Student: What are the two sequences?

Tutor: The target is an acyl carrier protein from an unclassified Nitrospirota bacterium: MAVRRTAVHRPQQSAVASQVMEALGDYLNKDQRKLGATLSLREDLGLDSLAIIELLYRIEEAFDLSIPDEDLEKLQTVGDVIVYIEHTLGPKTSPAAAKLTKAKKRK

The starting design is a 91-residue minibinder: SRLRRESEEFVAETKRLLEENPHDRDVRTIRGRSRLLLGVIRDHLAAVAAAAGVASGAERAAAAEKYRRQWVLLGDYSERLRRRRAEILSQ

Predicted starting complex, target first:
Amino acid sequence: MAVRRTAVHRPQQSAVASQVMEALGDYLNKDQRKLGATLSLREDLGLDSLAIIELLYRIEEAFDLSIPDEDLEKLQTVGDVIVYIEHTLGPKTSPAAAKLTKAKKRK
Amino acid sequence: SRLRRESEEFVAETKRLLEENPHDRDVRTIRGRSRLLLGVIRDHLAAVAAAAGVASGAERAAAAEKYRRQWVLLGDYSERLRRRRAEILSQ
Repeated sequence: MAVRRTAVHRPQQSAVASQVMEALGDYLNKDQRKLGATLSLREDLGLDSLAIIELLYRIEEAFDLSIPDEDLEKLQTVGDVIVYIEHTLGPKTSPAAAKLTKAKKRK
Repeated sequence: SRLRRESEEFVAETKRLLEENPHDRDVRTIRGRSRLLLGVIRDHLAAVAAAAGVASGAERAAAAEKYRRQWVLLGDYSERLRRRRAEILSQ
């Protein structure tokens, strides 16, 4: 299996992961290439509750979504955050459109 | 101290808005994070007071910046609450 990307490779899913890694790298002042989906926010990245809230605020603004506190408790790793965002936005929804809902205009 | 009082009033407002809109996950999230932030800010002030006179100038500057960022973030959530209230009222 030389190419393990036979699963659904929608640009939207790839774009979400890239955007999350970029936001993490910017927030942590670290090279995003040193970040991985299996890293724990608290144990591996050393984020305390405040840092996690700051990071989530940036992510929510970037993706125009809201992560309820009950779901936040389940987000232990970088990958958890990526999957959550992808699931919330859906396979056919652009990241920019997800929380603008029923407005006739996007403005 | 005025900033602190305004922040406590903001957090109390989130409680009222959530009681009026118990299914609103955005208001619930804003409230939860704002309460956590306010608690962290209080702990930070207490820690700074306890460390007075032993912290270096660089340590004090770093703590002051972290403290400022905490207040800025709390203000950001206050603005988000205003937007959410407006959305609810327009529904």

Student: Where do they meet?

Tutor: The binder's second and third helices lie across a mostly helical site. Target Leu50, Ile53 and Tyr57 form a hydrophobic patch, bordered by the acidic Asp48, Glu54, Glu60, Glu61, Asp69 and Glu70. Every structure and outcome here is computed, not measured. Each variant is compared with the reference, the best design so far.

Student: I'm curious whether binder Leu37 to Met, Leu73 to Glu, Tyr77 to Ala and Arg83 to Gln give firmer predicted binding.

Tutor: No, it is predicted to be weaker, and no reliable pose emerges. In the reference, Leu73 and Tyr77 cover target Ile53 and Tyr57, Leu37 grazes the patch, and Arg83 pairs with target Glu61. Stripping hydrophobic cover and adding an acid near target Glu54 could both hurt, but the substitutions can't be separated.

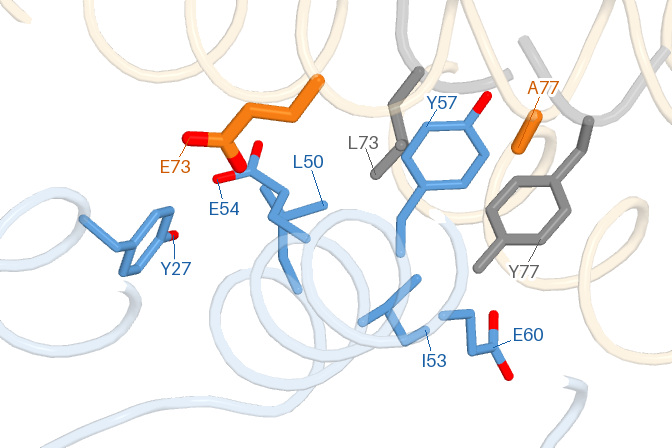
Leu73 to Glu and Tyr77 to Ala are overlaid on the reference pose near target Ile53, Glu54 and Tyr57, with old side chains gray, new ones orange and target residues blue. These views use one predicted model apiece and draw its polar contacts as dashes; the text goes by what most predictions agree on, which may be fewer bonds.

Student: With Leu37 to Ile alone, would you expect a stronger or weaker binder?

Tutor: Stronger, by prediction, so Ile37 enters the reference. On the second helix, leucine only brushes target Leu50 and Ile53, whereas isoleucine rests against Leu50. Its branched shape may fit better here, although binder Arg25 and Lys66 lose some packing.

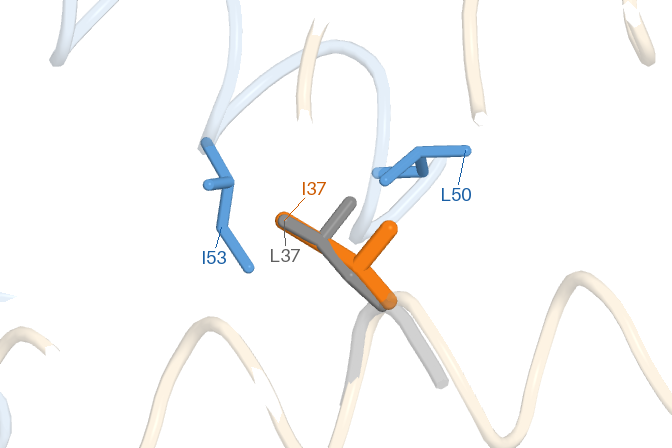
Leu37 to Ile is shown with target Leu50 and Ile53.

Student: What is the net predicted effect of Asp26 to Leu, Lys66 to Gln, Gln70 to Glu and Tyr77 to Arg?

Tutor: A large predicted loss, with no trustworthy pose. Binder Lys66 can no longer form its salt bridge to target Asp48, and charges replace Gln70 and Tyr77, which lie on the hydrophobic patch. Asp26 only skims target Ser66 in the reference. No single substitution can be blamed.

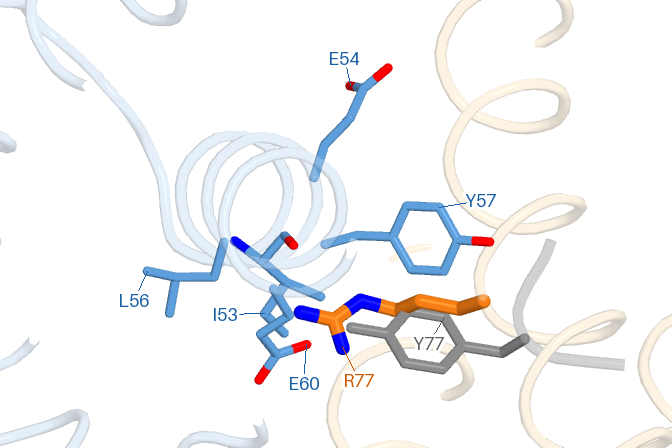
Tyr77 to Arg is overlaid on the reference pose near target Ile53, Tyr57 and Glu60.

Student: Is Asp76 to Leu a predicted upgrade or downgrade?

Tutor: A predicted upgrade, and it is carried forward. Both residues lie against target Tyr57 from the third helix, but leucine probably suits the aromatic ring better and removes a negative charge facing an acidic surface. The gain comes even though binder Lys66 loses its salt bridge.

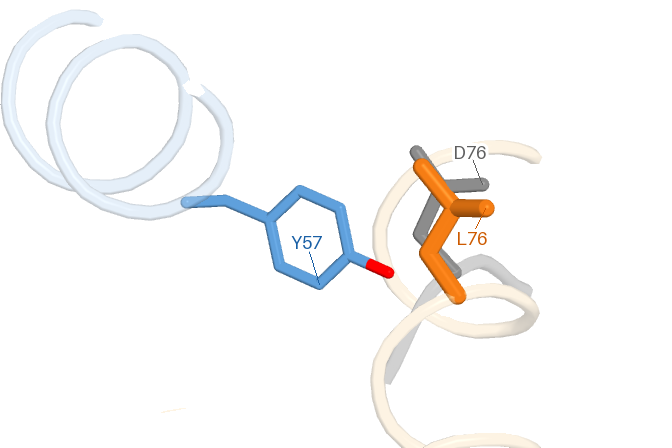
Asp76 to Leu is shown with target Tyr57.

Student: Does Ile37 to Val hold the target more firmly in the model?

Tutor: No, less firmly in the model. Both touch target Leu50, so the contacts don't explain it. Valine is a carbon smaller and may fill the space less well.

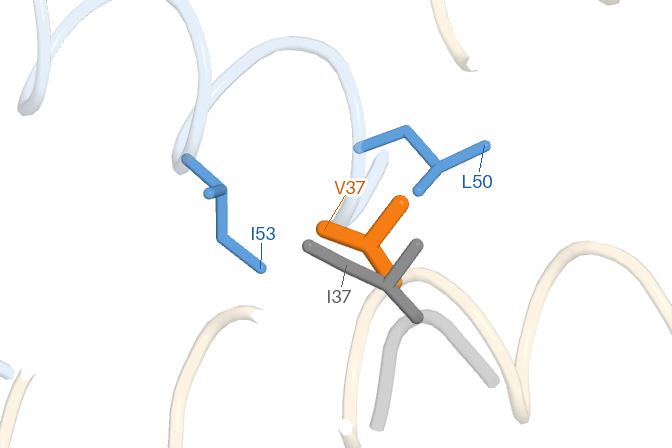
Ile37 to Val is shown with target Leu50 and Ile53.

Student: Would Arg25 to Lys with Leu73 to Ile make a stronger or weaker predicted binder?

Tutor: A weaker one is predicted. Arg25 rests on target Pro68, while lysine finds no lasting partner. Leu73 spans target Leu50, Glu54 and Tyr57, while isoleucine keeps only Glu54. Either loss could be responsible.

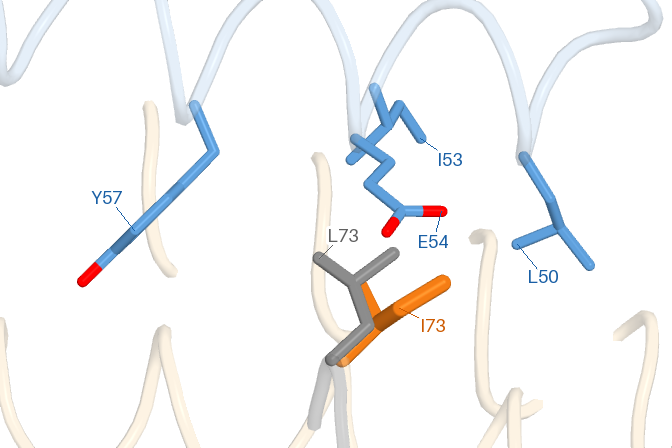
Leu73 to Ile is shown with target Leu50, Glu54 and Tyr57.

Student: What does Tyr77 to Met do to predicted binding overall?

Tutor: It brings a large predicted loss, and the model can't place the binder with confidence. Tyr77 sits on target Ile53 and Tyr57. Methionine is hydrophobic too, so this position probably needs something more specific, such as tyrosine's broad, rigid ring.

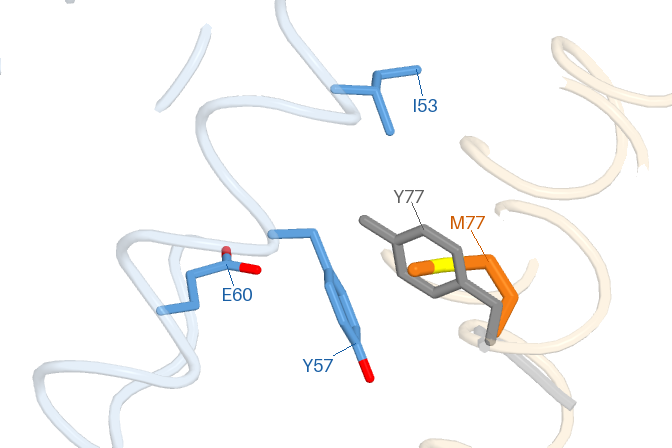
Tyr77 to Met is shown with target Ile53, Tyr57 and Glu60.

Student: Is Arg80 to Tyr expected to be an upgrade or a downgrade?

Tutor: A steep predicted downgrade, without a reliable pose. Arg80 lies along target Tyr57 and forms salt bridges with Glu60 and Glu61. Tyrosine cannot make those, and its neutral ring is probably a poor match for the acids.

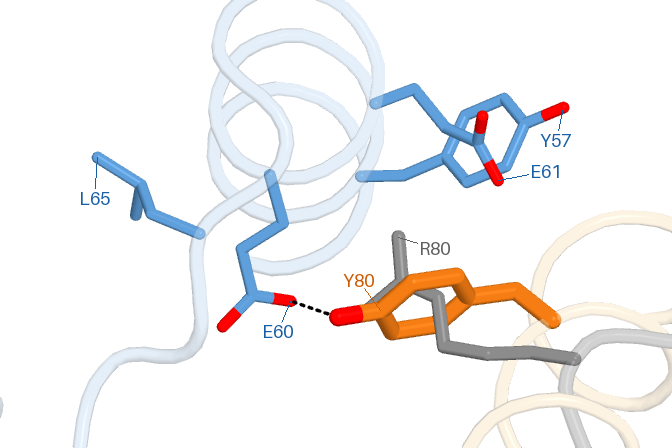
Arg80 to Tyr is shown with target Tyr57, Glu60 and Glu61.

Student: I wonder whether binder Leu17 to Met, Arg33 to Lys, Ile37 to Leu and Val54 to Thr tighten predicted binding.

Tutor: Yes, the predicted binding is far firmer, and all four join the reference. Lys33 keeps arginine's bonds to target Glu60 and the Ile67 backbone, trades Ile53 for Leu56, and loses Asp69. Leu37 again only grazes the patch. Met17, in the first helix, and Thr54, in a loop, make no steady target contact.

Elsewhere, binder Arg25 and Thr29 engage target Ser66, Lys66 regains target Asp48, and Tyr77 leaves Ile53. The binder may be seated differently, but no one substitution earns the credit.

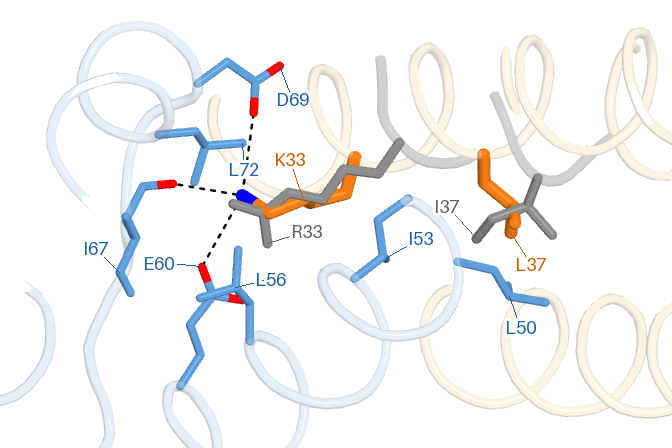
Arg33 to Lys and Ile37 to Leu are shown with target Leu50, Ile53, Leu56, Glu60 and Ile67.

Student: Would you expect binder Arg69 to Tyr to bind more strongly or more weakly?

Tutor: Far more weakly, by prediction, with no dependable pose. From the third helix, Arg69 pairs with target Glu54, hydrogen-bonds to Tyr27 and leans on Leu50. Tyrosine likely lacks the charge and flexibility to do all of that.

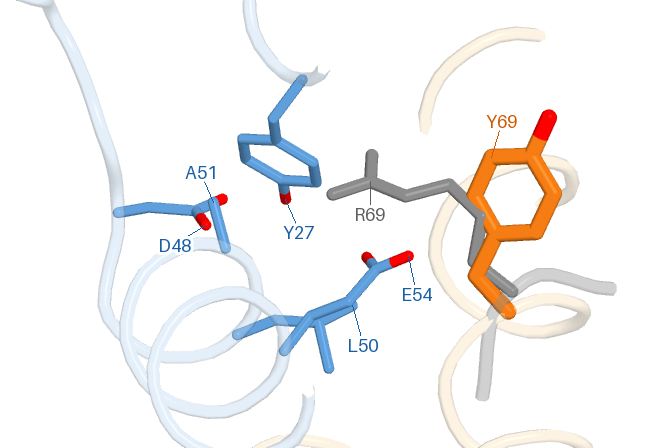
Arg69 to Tyr is shown with target Tyr27, Leu50 and Glu54.

Student: What is the net predicted effect of binder Lys33 to Arg with Lys66 to Arg?

Tutor: A predicted gain, and both are kept. Arg33 retains lysine's contacts and adds target Ile53 and a salt bridge to Asp69, plausibly through its longer reach. Arg66 meets target Asp48 and Leu50 just as lysine does, while binder Tyr77 loses a hydrogen bond to Glu60. The new contacts point to position 33, but it isn't tested alone.

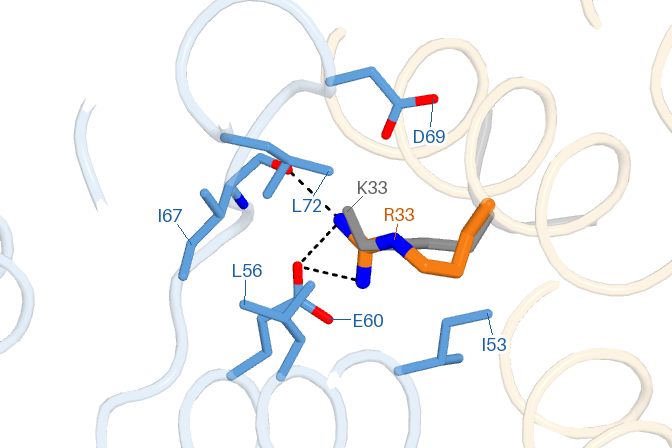
Lys33 to Arg is shown with target Ile53, Leu56, Glu60 and Asp69.

Student: In the predictions, is Leu76 to Lys an upgrade or a downgrade?

Tutor: A large predicted downgrade. Lysine still touches target Tyr57, but contacts shift along the second helix: binder Asp26 and Thr29 leave target Ser66 and Arg33 leaves Ile53, while Arg25, Thr29 and Val40 gain other contacts. Since aspartate also trails leucine, either charge seems unwelcome at position 76.

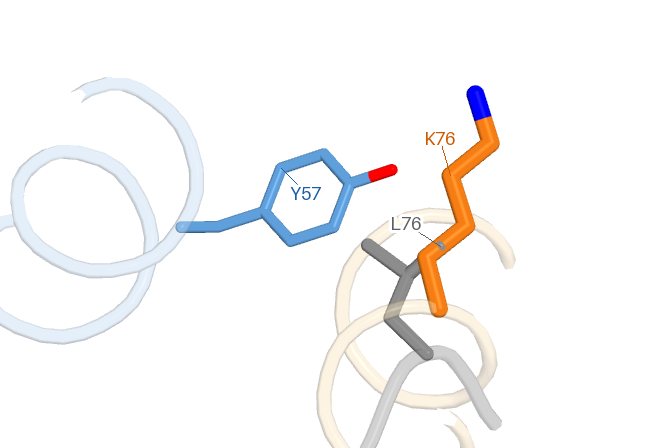
Leu76 to Lys is shown with target Tyr57.

Student: Does binder Gln70 to Met leave the target more firmly bound in the model?

Tutor: No, about as firmly in the model, so Gln70 stays. Both side chains rest on target Leu50, and binder Tyr77 gains a hydrogen bond to Glu60. Extra hydrophobicity apparently adds little here.

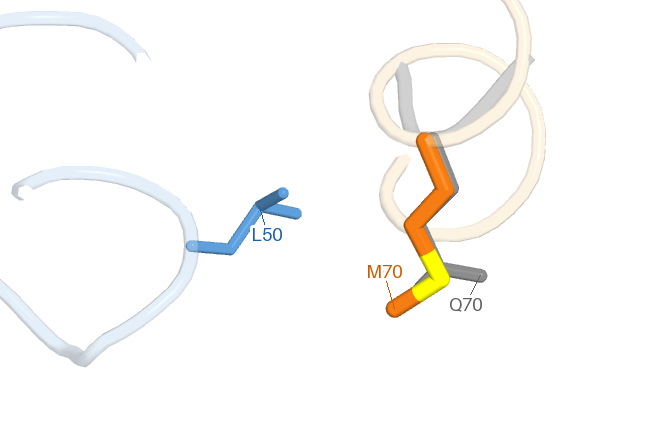
Gln70 to Met is shown with target Leu50.

Student: Would Arg83 to Lys be predicted stronger or weaker?

Tutor: Neither; the prediction is comparable, and Arg83 stays. Lysine drops the salt bridge to target Glu61, which suggests that this pairing at the edge of the site contributes little.

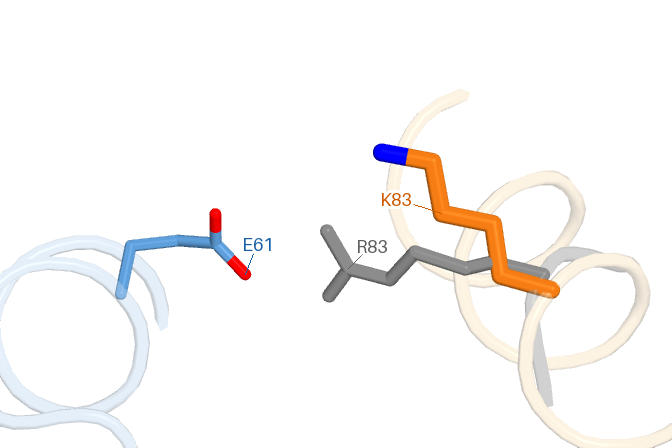
Arg83 to Lys is shown with target Glu61.

Student: And what is the net predicted effect of Arg80 to Lys?

Tutor: Essentially none is predicted, so Arg80 stays. Lysine gives up the contacts with target Tyr57 but keeps the salt bridges to Glu60 and Glu61, and binder Tyr77 gains a hydrogen bond to Glu60. Set beside the tyrosine result, this suggests that positive charge is what position 80 needs.

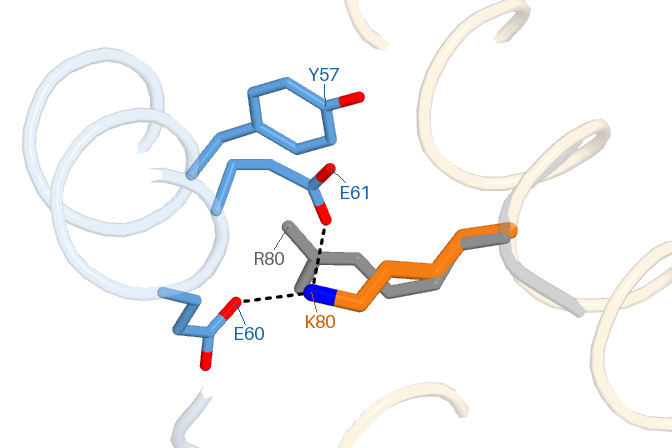
Arg80 to Lys is shown with target Tyr57, Glu60 and Glu61.

Student: Do Thr29 to Val, Gly32 to Leu, Arg80 to Ala and Glu87 to Ile make a predicted upgrade or downgrade?

Tutor: A large predicted downgrade. Val29 stays on target Ser66, Leu32 presses on Asp69 where glycine hardly reaches, and position 87 remains out of contact. Ala80 loses all of arginine's partners, and binder Arg33 slips off target Ile53. The missing charge at position 80 is a plausible cause, though it isn't isolated.

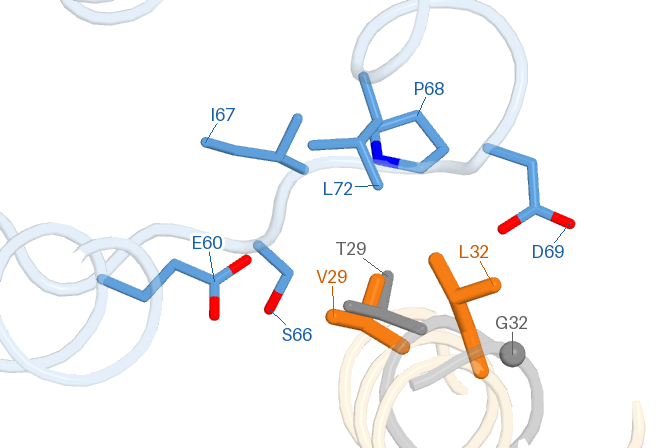
Thr29 to Val and Gly32 to Leu are shown with target Ser66 and Asp69.

Student: I'd like to know whether Asp26 to Leu, Leu36 to Pro, Leu37 to Ala and Leu73 to Ala firm up predicted binding.

Tutor: No, it is predicted to be far weaker, with no credible pose. The alanines shorten side chains that cover target Ile53, and Leu26 cannot make aspartate's hydrogen bond to target Ser66. Leu36 only brushes the target, but proline could distort the second helix. Any of these might contribute.

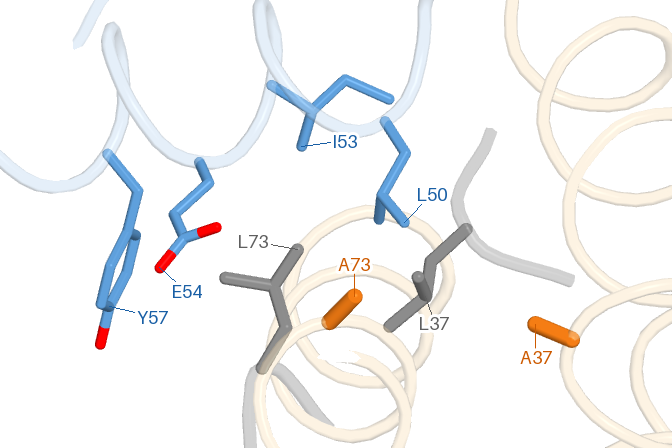
Leu73 to Ala and Leu37 to Ala are shown with target Leu50, Ile53 and Glu54.

Student: With Leu76 to Phe, would you expect a stronger or weaker binder?

Tutor: A much weaker one is predicted, and its pose is uncertain. Leucine lies against target Tyr57, and a bulkier, stiffer ring may not fit there. Hydrophobicity alone doesn't seem to be enough.

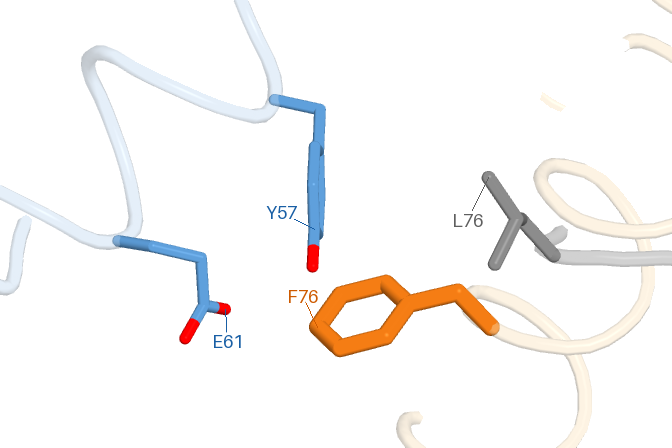
Leu76 to Phe is shown with target Tyr57 and Glu61.

Student: What is the net predicted effect of Arg28 to Val, Leu73 to His, Arg84 to Asp and Glu87 to Asp?

Tutor: A large predicted loss, with no reliable pose. Val28 cannot keep arginine's salt bridge to target Glu70, and polar histidine replaces the leucine on target Ile53 and Glu54. Positions 84 and 87 have no steady contact in the reference, though Asp84 makes the binder less positive. The causes can't be untangled.

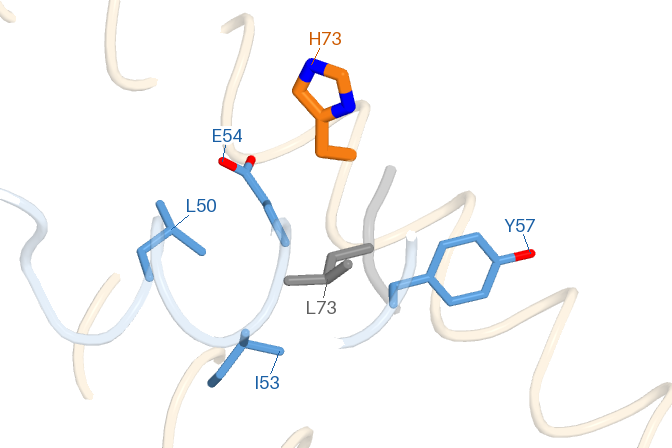
Leu73 to His is overlaid on the reference pose near target Ile53, Glu54 and Tyr57.

Student: Which design comes out best overall?

Tutor: The reference formed by Lys33 to Arg with Lys66 to Arg: SRLRRESEEFVAETKRMLEENPHDRDVRTIRGRSRLLLGVIRDHLAAVAAAAGTASGAERAAAAERYRRQWVLLGLYSERLRRRRAEILSQ

It is predicted to bind far better than the start, with a confidently modelled interface. Binder positions 33 and 37 are back to their original residues, so the net substitutions are Leu17 to Met, Val54 to Thr, Lys66 to Arg and Asp76 to Leu.

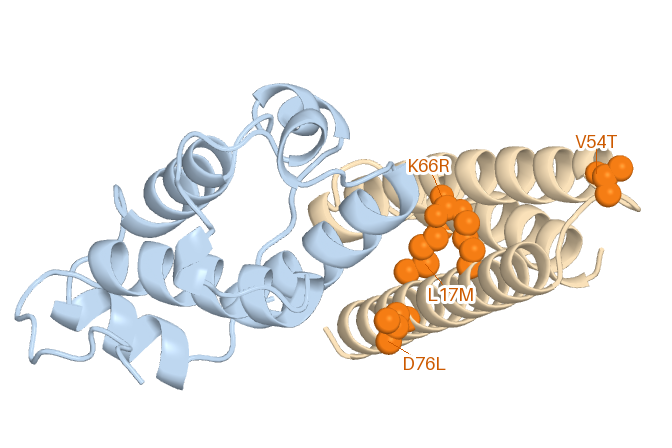
The final complex is shown with the target pale blue, the binder pale orange and side chains that differ from the start as orange spheres.

Student: So what does this target want from a binder?

Tutor: The predictions favor closely fitted hydrophobic cover for target Leu50, Ile53 and Tyr57. On the binder, that means Tyr77, Leu76, leucine or isoleucine at 37, and probably Leu73, which is never changed alone.

Around that patch they favor positive side chains: binder Arg33 for target Glu60 and Asp69, Arg66 for Asp48, Arg69 for Glu54, and arginine or lysine at 80 for Glu60 and Glu61. Binder position 70 tolerates methionine, and 83 tolerates lysine.

They argue against a charge or a bulky ring at binder position 76, giving up Tyr77, shrinking position 37, and putting tyrosine in place of Arg69 or Arg80.